Nanobody substitutions against a Nonlabens T9SS sorting domain

A methionine on a target loop, next to a histidine and a glycine, marks this binding site. Beside it, strands present hydrophobic side chains bordered by charged ones. The target is a T9SS type A sorting domain-containing protein from Nonlabens, possibly just one domain of it, and the binder is a nanobody. All structures and outcomes here are computed predictions, not measurements.

Target sequence: MTTASTGEATDSSIRLYPNPAHKFIKITANNPIKSVSITEMHGRMISQTQFTGISNEQRVELAQLVSGIYFVTVKSDVGEKVEKLIVH

Starting nanobody: QVQLVESGGGLVQAGGSLRLSCAASESLSSILAMGWFRQAPGPEREFVATILIDDGFTYYRNSVKGRFTISRDNAKNTVYLQMNNMKPEDTAVYYCAALRKSGSVPKDGFQYWGQGTQVTVSS

Co-folded model of the target and the binder:
Amino acid sequence: MTTASTGEATDSSIRLYPNPAHKFIKITANNPIKSVSITEMHGRMISQTQFTGISNEQRVELAQLVSGIYFVTVKSDVGEKVEKLIVH
Amino acid sequence: QVQLVESGGGLVQAGGSLRLSCAASESLSSILAMGWFRQAPGPEREFVATILIDDGFTYYRNSVKGRFTISRDNAKNTVYLQMNNMKPEDTAVYYCAALRKSGSVPKDGFQYWGQGTQVTVSS
Repeated sequence: MTTASTGEATDSSIRLYPNPAHKFIKITANNPIKSVSITEMHGRMISQTQFTGISNEQRVELAQLVSGIYFVTVKSDVGEKVEKLIVH
Repeated sequence: QVQLVESGGGLVQAGGSLRLSCAASESLSSILAMGWFRQAPGPEREFVATILIDDGFTYYRNSVKGRFTISRDNAKNTVYLQMNNMKPEDTAVYYCAALRKSGSVPKDGFQYWGQGTQVTVSS
């Protein structure tokens, strides 16, 4: 049984690295990772990846991103985390 | 749930200055980024400026660079937009927006929005 926190369900176990990144990042968590989305600094979402397996580790390719700062939203079974990502 | 309250809008003559404020209902420590958007008569809301709360990095729409400055005051949970050398094309409703370090992120990228404040630049 779980009771989700209203409006602040964070999965603090979510980590992404390397940061800064070049071609890819790895994302790890204590819970299965369901999706990853990448948003530009001005708010436009530029990619979203859904994962169909049950894995606590996922790789996300960045080869199509120009150098810059992005926001990465990671969703797991238990919550979400939004991180700054620096791409070189 | 973050509430954002804009203030400081009004009427200003071309070439003048105006400072907008956006007070957040919670500590800025939980917020990754805040920004300003504006909507003139027409269909699109346009990006103006973003500030990353933790390190103070700023990003601007090209047409406002050198004229507008976004800043933050963490003690007051407030973000500002200083608008200098204003032009009639800056006339719009200005909206404050926030992206928290958690929660679902919509397609337009910011989770919380203020109600807007009108800025009118007369010739």

Numbering is sequential along each chain, not an antibody scheme. Initially, the binder's CDR2 surrounds target Met41, CDR1 meets target Phe71, and CDR3 forms backbone hydrogen bonds with target Val82 and Gly43. Each design alters one binder residue in the parent, the best design so far.

Design 1. Ser102→Phe, in CDR3, comes out ahead in the prediction and becomes the parent. The serine hydrogen-bonds to target Thr10. The phenylalanine gives up that bond but lies against both Thr10 and target Glu8, suggesting that broader surface contact is worth more here than a small polar link.

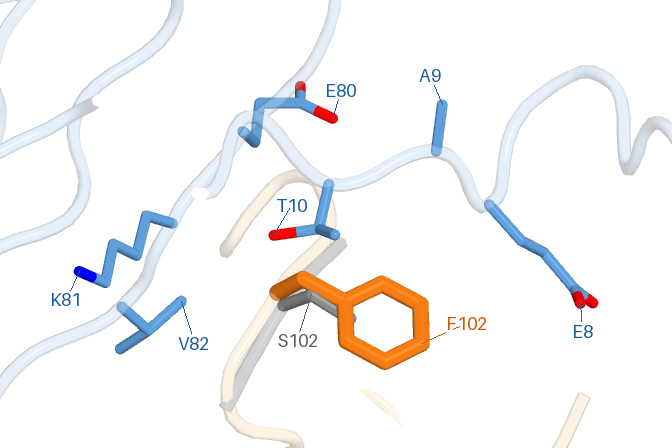
Ser102→Phe near target Glu8, Thr10 and Val82, with the old side chain gray, the new one orange and target residues blue. Throughout, dashed lines are the polar contacts of just the one model drawn; a bond that most other predictions lack is treated as absent in the text.

Design 2. Leu32→Phe, in CDR1, is expected to reduce affinity sharply. The ring keeps leucine's contacts with target Phe71, Val82 and Glu83 and adds Lys84, while binder Gly103 gains a backbone hydrogen bond to target Glu80. However, binder Leu52, Leu99 and Phe102 lose their contacts with target Ile69, Val82 and Thr10, respectively. The extra bulk probably unsettles the surrounding fit.

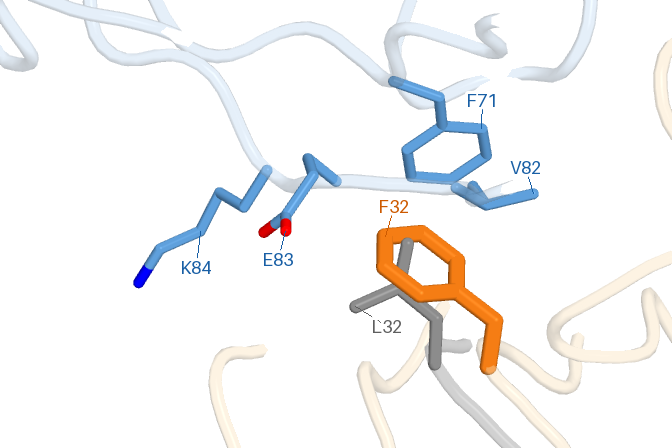
Leu32→Phe beside target Phe71, Val82, Glu83 and Lys84.

Design 3. Asp108→Ser, in CDR3, is expected to enhance affinity and joins Phe102 in the parent. Either side chain only grazes target Gly43, but elsewhere binder Tyr112 gains a hydrogen bond to target Glu8. Local contacts do not explain the gain; removing a negative charge may let the loop settle differently.

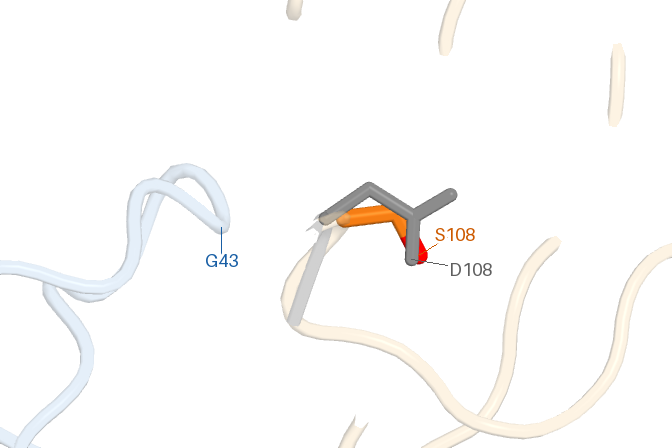
Asp108→Ser next to target Gly43.

Design 4. Gly103→Ala, in CDR3, falls far behind in the prediction. The glycine sits lightly against target Glu8, Thr73, Glu80 and Val82, and with alanine the complex cannot be placed reliably. There may be no room for even a methyl group, or the loop may need glycine's backbone freedom.

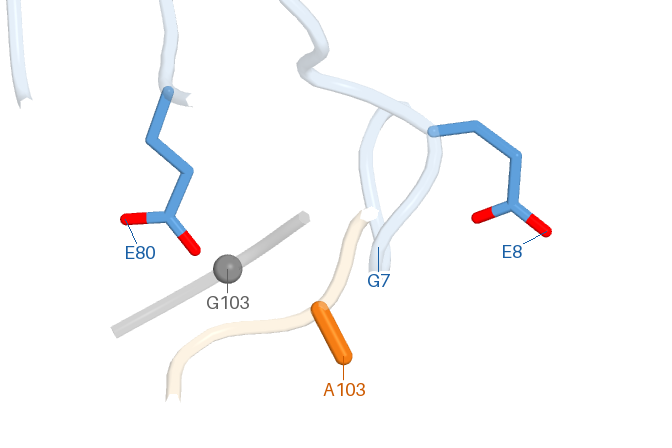
Gly103→Ala near target Gly7, Glu8 and Glu80.

Design 5. Tyr112→His, in CDR3, leaves the prediction about level, so the parent keeps tyrosine. The hydrogen bond to target Glu8 disappears, and the shorter histidine finds no consistent partner. That bond therefore seems dispensable and is unlikely to account alone for the gain from Ser108.

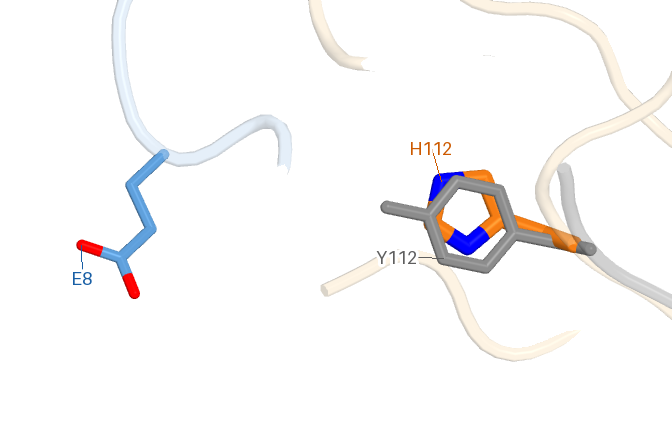
Tyr112→His near target Glu8.

Design 6. With Phe110→Gln, in CDR3, a large drop in affinity is expected. The phenylalanine rests on target Gly43, whereas the glutamine version has no dependable binding geometry. Glycine leaves its backbone exposed, and a flat ring plausibly covers it better than a flexible polar amide.

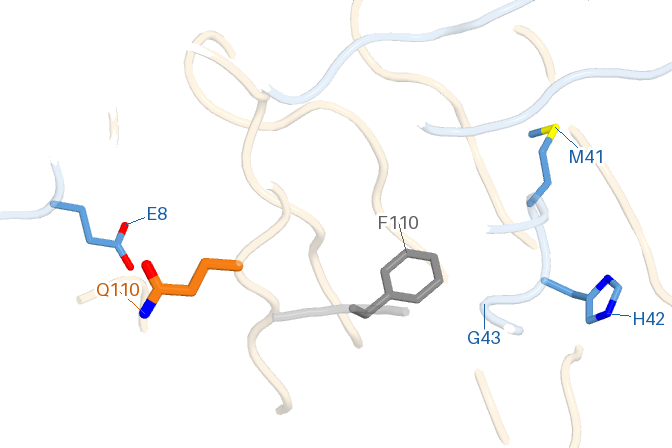
Phe110→Gln laid onto the parent's pose, with target Glu8, Met41, His42 and Gly43.

Design 7. Thr50→Asp, in CDR2, comes out far behind in the prediction. Threonine both hydrogen-bonds to the backbone of target Met41 and nestles against that residue. With aspartate, the model settles on no clear arrangement. A carboxylate is probably costly to bury beside methionine, and it normally cannot donate a hydrogen bond.

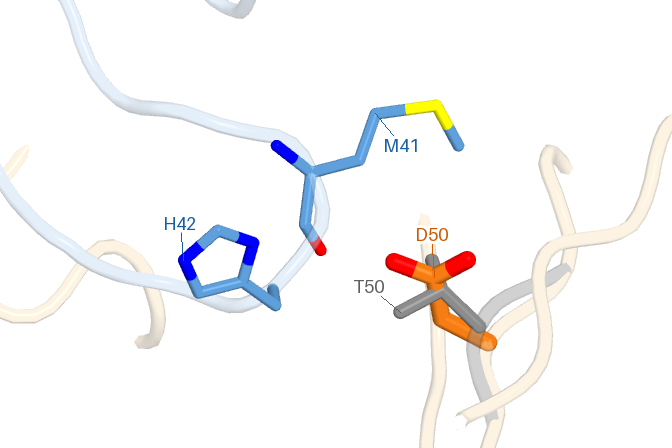
Thr50→Asp laid onto the parent's pose, with target Met41 and His42.

Design 8. Thr50→Ile is also expected to reduce affinity greatly. Isoleucine retains contact with target Met41 and reaches target Phe71, but the hydrogen bond to the Met41 backbone is gone, as is the one from binder Tyr112 to target Glu8. Together with the aspartate result, this suggests a need for a small, neutral side chain bearing a hydroxyl.

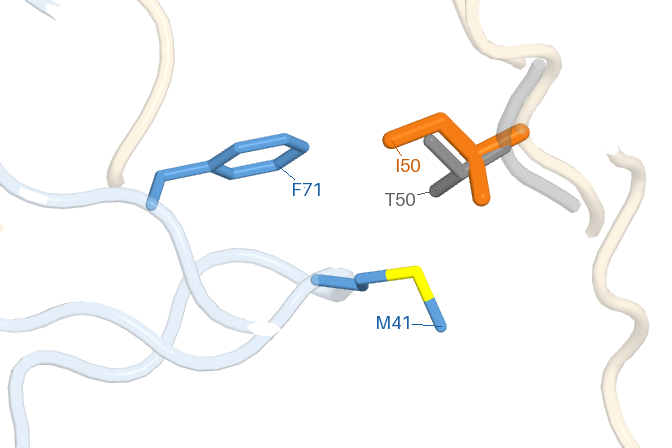
Thr50→Ile beside target Met41 and Phe71.

Design 9. Gly103→His puts the design far behind the parent in the prediction. Glycine's light contacts around target Glu80 and Val82 give way to an uncertain placement. If alanine is already too large, an imidazole ring should be harder still to accommodate.

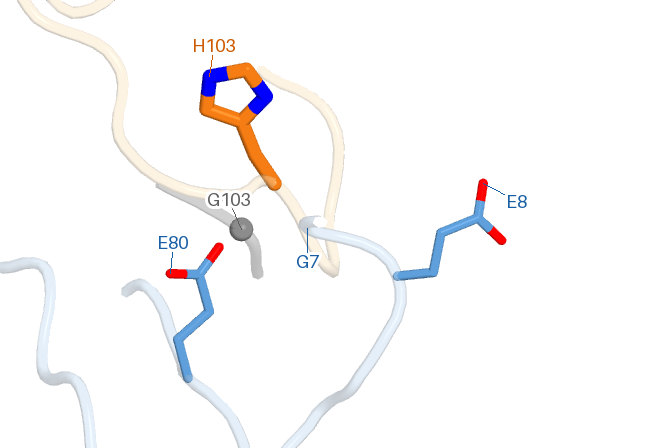
Gly103→His near target Gly7, Glu8 and Glu80.

Design 10. Phe57→Ser, in CDR2, is expected to reduce affinity substantially. The ring spans target Met41 and Ile69, while serine makes no lasting contact with the target. The likely cost is leaving these two hydrophobic side chains partly uncovered.

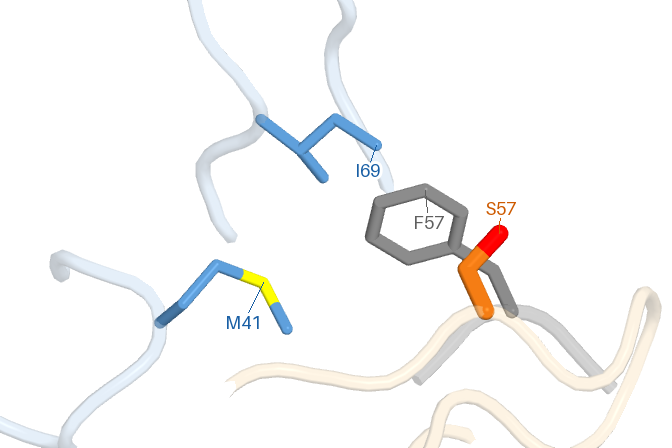
Phe57→Ser near target Met41 and Ile69.

Design 11. For Arg100→Trp, in CDR3, the prediction drops far behind the parent. Arginine forms a salt bridge with target Glu8, and the tryptophan version yields no trustworthy complex. Lost charge pairing is a plausible cause, though the bulk of the indole could also contribute.

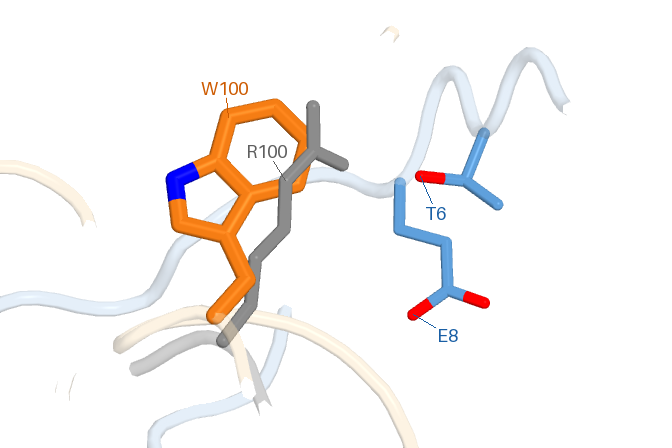
Arg100→Trp near target Thr6 and Glu8.

Design 12. Phe57→Ile finishes far behind in the prediction. Isoleucine holds on to target Ile69 but loses Met41. New contacts elsewhere, binder Tyr59 against target His42 and a backbone hydrogen bond from binder Ser104 to target Glu80, do not compensate. Both replacements for Phe57 miss Met41, so the ring's reach seems to matter beyond its hydrophobicity.

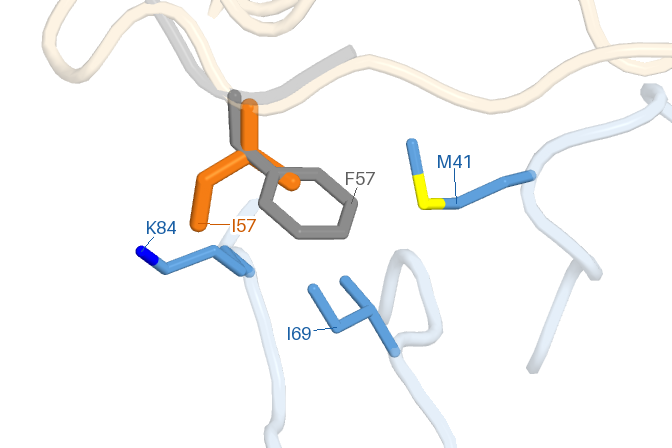
Phe57→Ile near target Met41, Ile69 and Lys84.

Design 13. Phe102→Gly carries a steep expected loss of affinity. It removes the ring that covers target Glu8 and Thr10, and the binding mode becomes unclear. Glycine offers neither that surface nor the original serine's hydroxyl, and beside binder Gly103 it may make the loop too flexible.

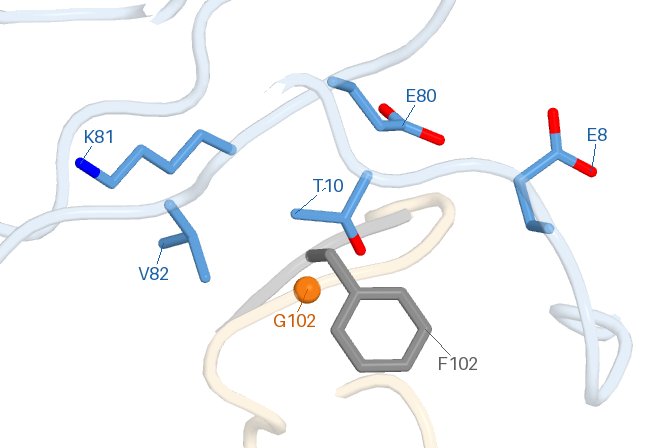
Phe102→Gly near target Glu8, Thr10 and Val82.

Design 14. Leu99→Ile, in CDR3, lands far behind in the prediction. Leucine fits against target Phe71 and Val82, yet its isomer leaves the nanobody without a well-defined position. Since size and hydrophobicity are nearly unchanged, branching closer to the backbone probably spoils the fit or the loop's shape.

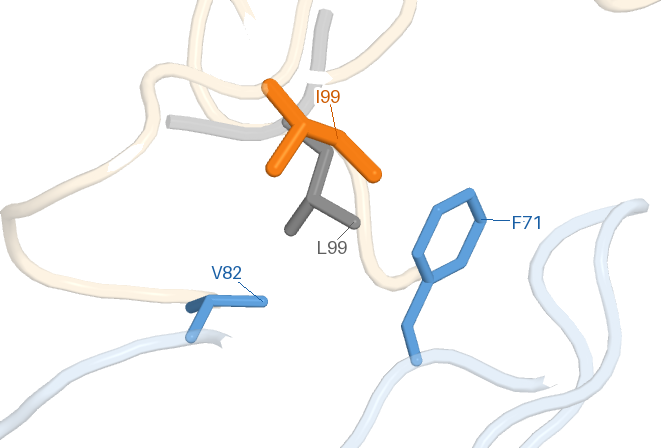
Leu99→Ile beside target Phe71 and Val82.

Design 15. Leu32→Thr is expected to reduce affinity markedly. Leucine's contacts with target Phe71, Val82 and Glu83 give way to an unreliable model of the complex. Threonine is shorter and more polar, and as the larger phenylalanine also fares badly, the spot appears to suit a medium-sized aliphatic side chain.

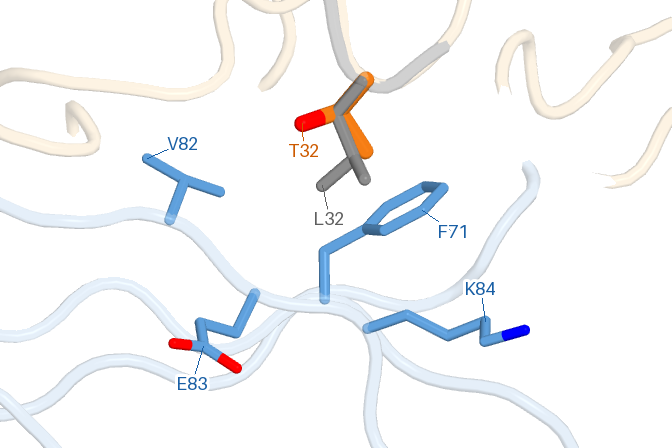
Leu32→Thr laid onto the parent's pose, with target Phe71, Val82, Glu83 and Lys84.

Design 16. Pro106→Leu, in CDR3, trails far behind in the prediction. Proline only brushes target Met45, yet with leucine no convincing arrangement emerges. So slight a contact does not explain the loss; proline's rigid backbone may help shape the loop.

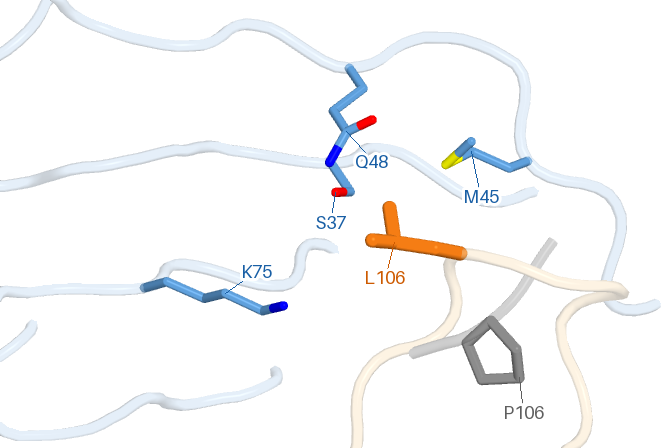
Pro106→Leu near target Ser37, Met45, Gln48 and Lys75.

Design 17. Gly103→Lys is expected to reduce affinity severely. Although glycine lies near target Glu8 and Glu80, adding a positive charge produces no well-supported complex. Small, aromatic and charged replacements all fare badly, which points to space or backbone geometry as the constraint.

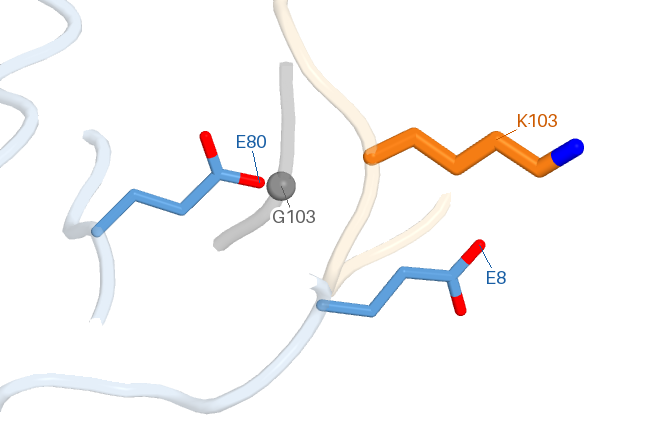
Gly103→Lys near target Glu8 and Glu80.

The best overall is design 3, carrying Ser102→Phe/Asp108→Ser. It comes out far ahead of the starting nanobody in the prediction, with a moderately confident modelled interface.

Final nanobody: QVQLVESGGGLVQAGGSLRLSCAASESLSSILAMGWFRQAPGPEREFVATILIDDGFTYYRNSVKGRFTISRDNAKNTVYLQMNNMKPEDTAVYYCAALRKFGSVPKSGFQYWGQGTQVTVSS

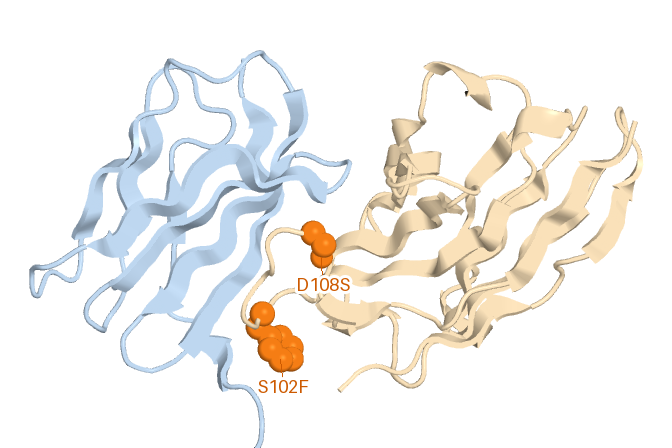
The final complex, target pale blue and binder pale orange, with side chains that differ from the start as orange spheres.

The predictions favor closely fitted cover for the target's hydrophobic surface. Target Met41 suits a hydroxyl from binder Thr50 at its backbone and a ring from Phe57 that also reaches target Ile69. Target Phe71 and Val82 suit leucines at binder positions 32 and 99, and target Gly43 suits the ring of Phe110.

Around target Glu8 and Thr10, the predictions favor an aromatic residue at binder position 102 and arginine at 100. Serine is preferred to aspartate at 108, while 112 tolerates histidine. The CDR3 backbone hydrogen bonds and the salt bridge from binder Asp55 to target Lys84 are present in both the starting and final models, but their importance is untested.

The predictions argue against adding a side chain at binder Gly103, replacing Pro106 with leucine, putting an acid at position 50, or trading contact rings for smaller residues. Even swaps between hydrophobic side chains can be costly, because this surface appears to select for shape as well as chemistry.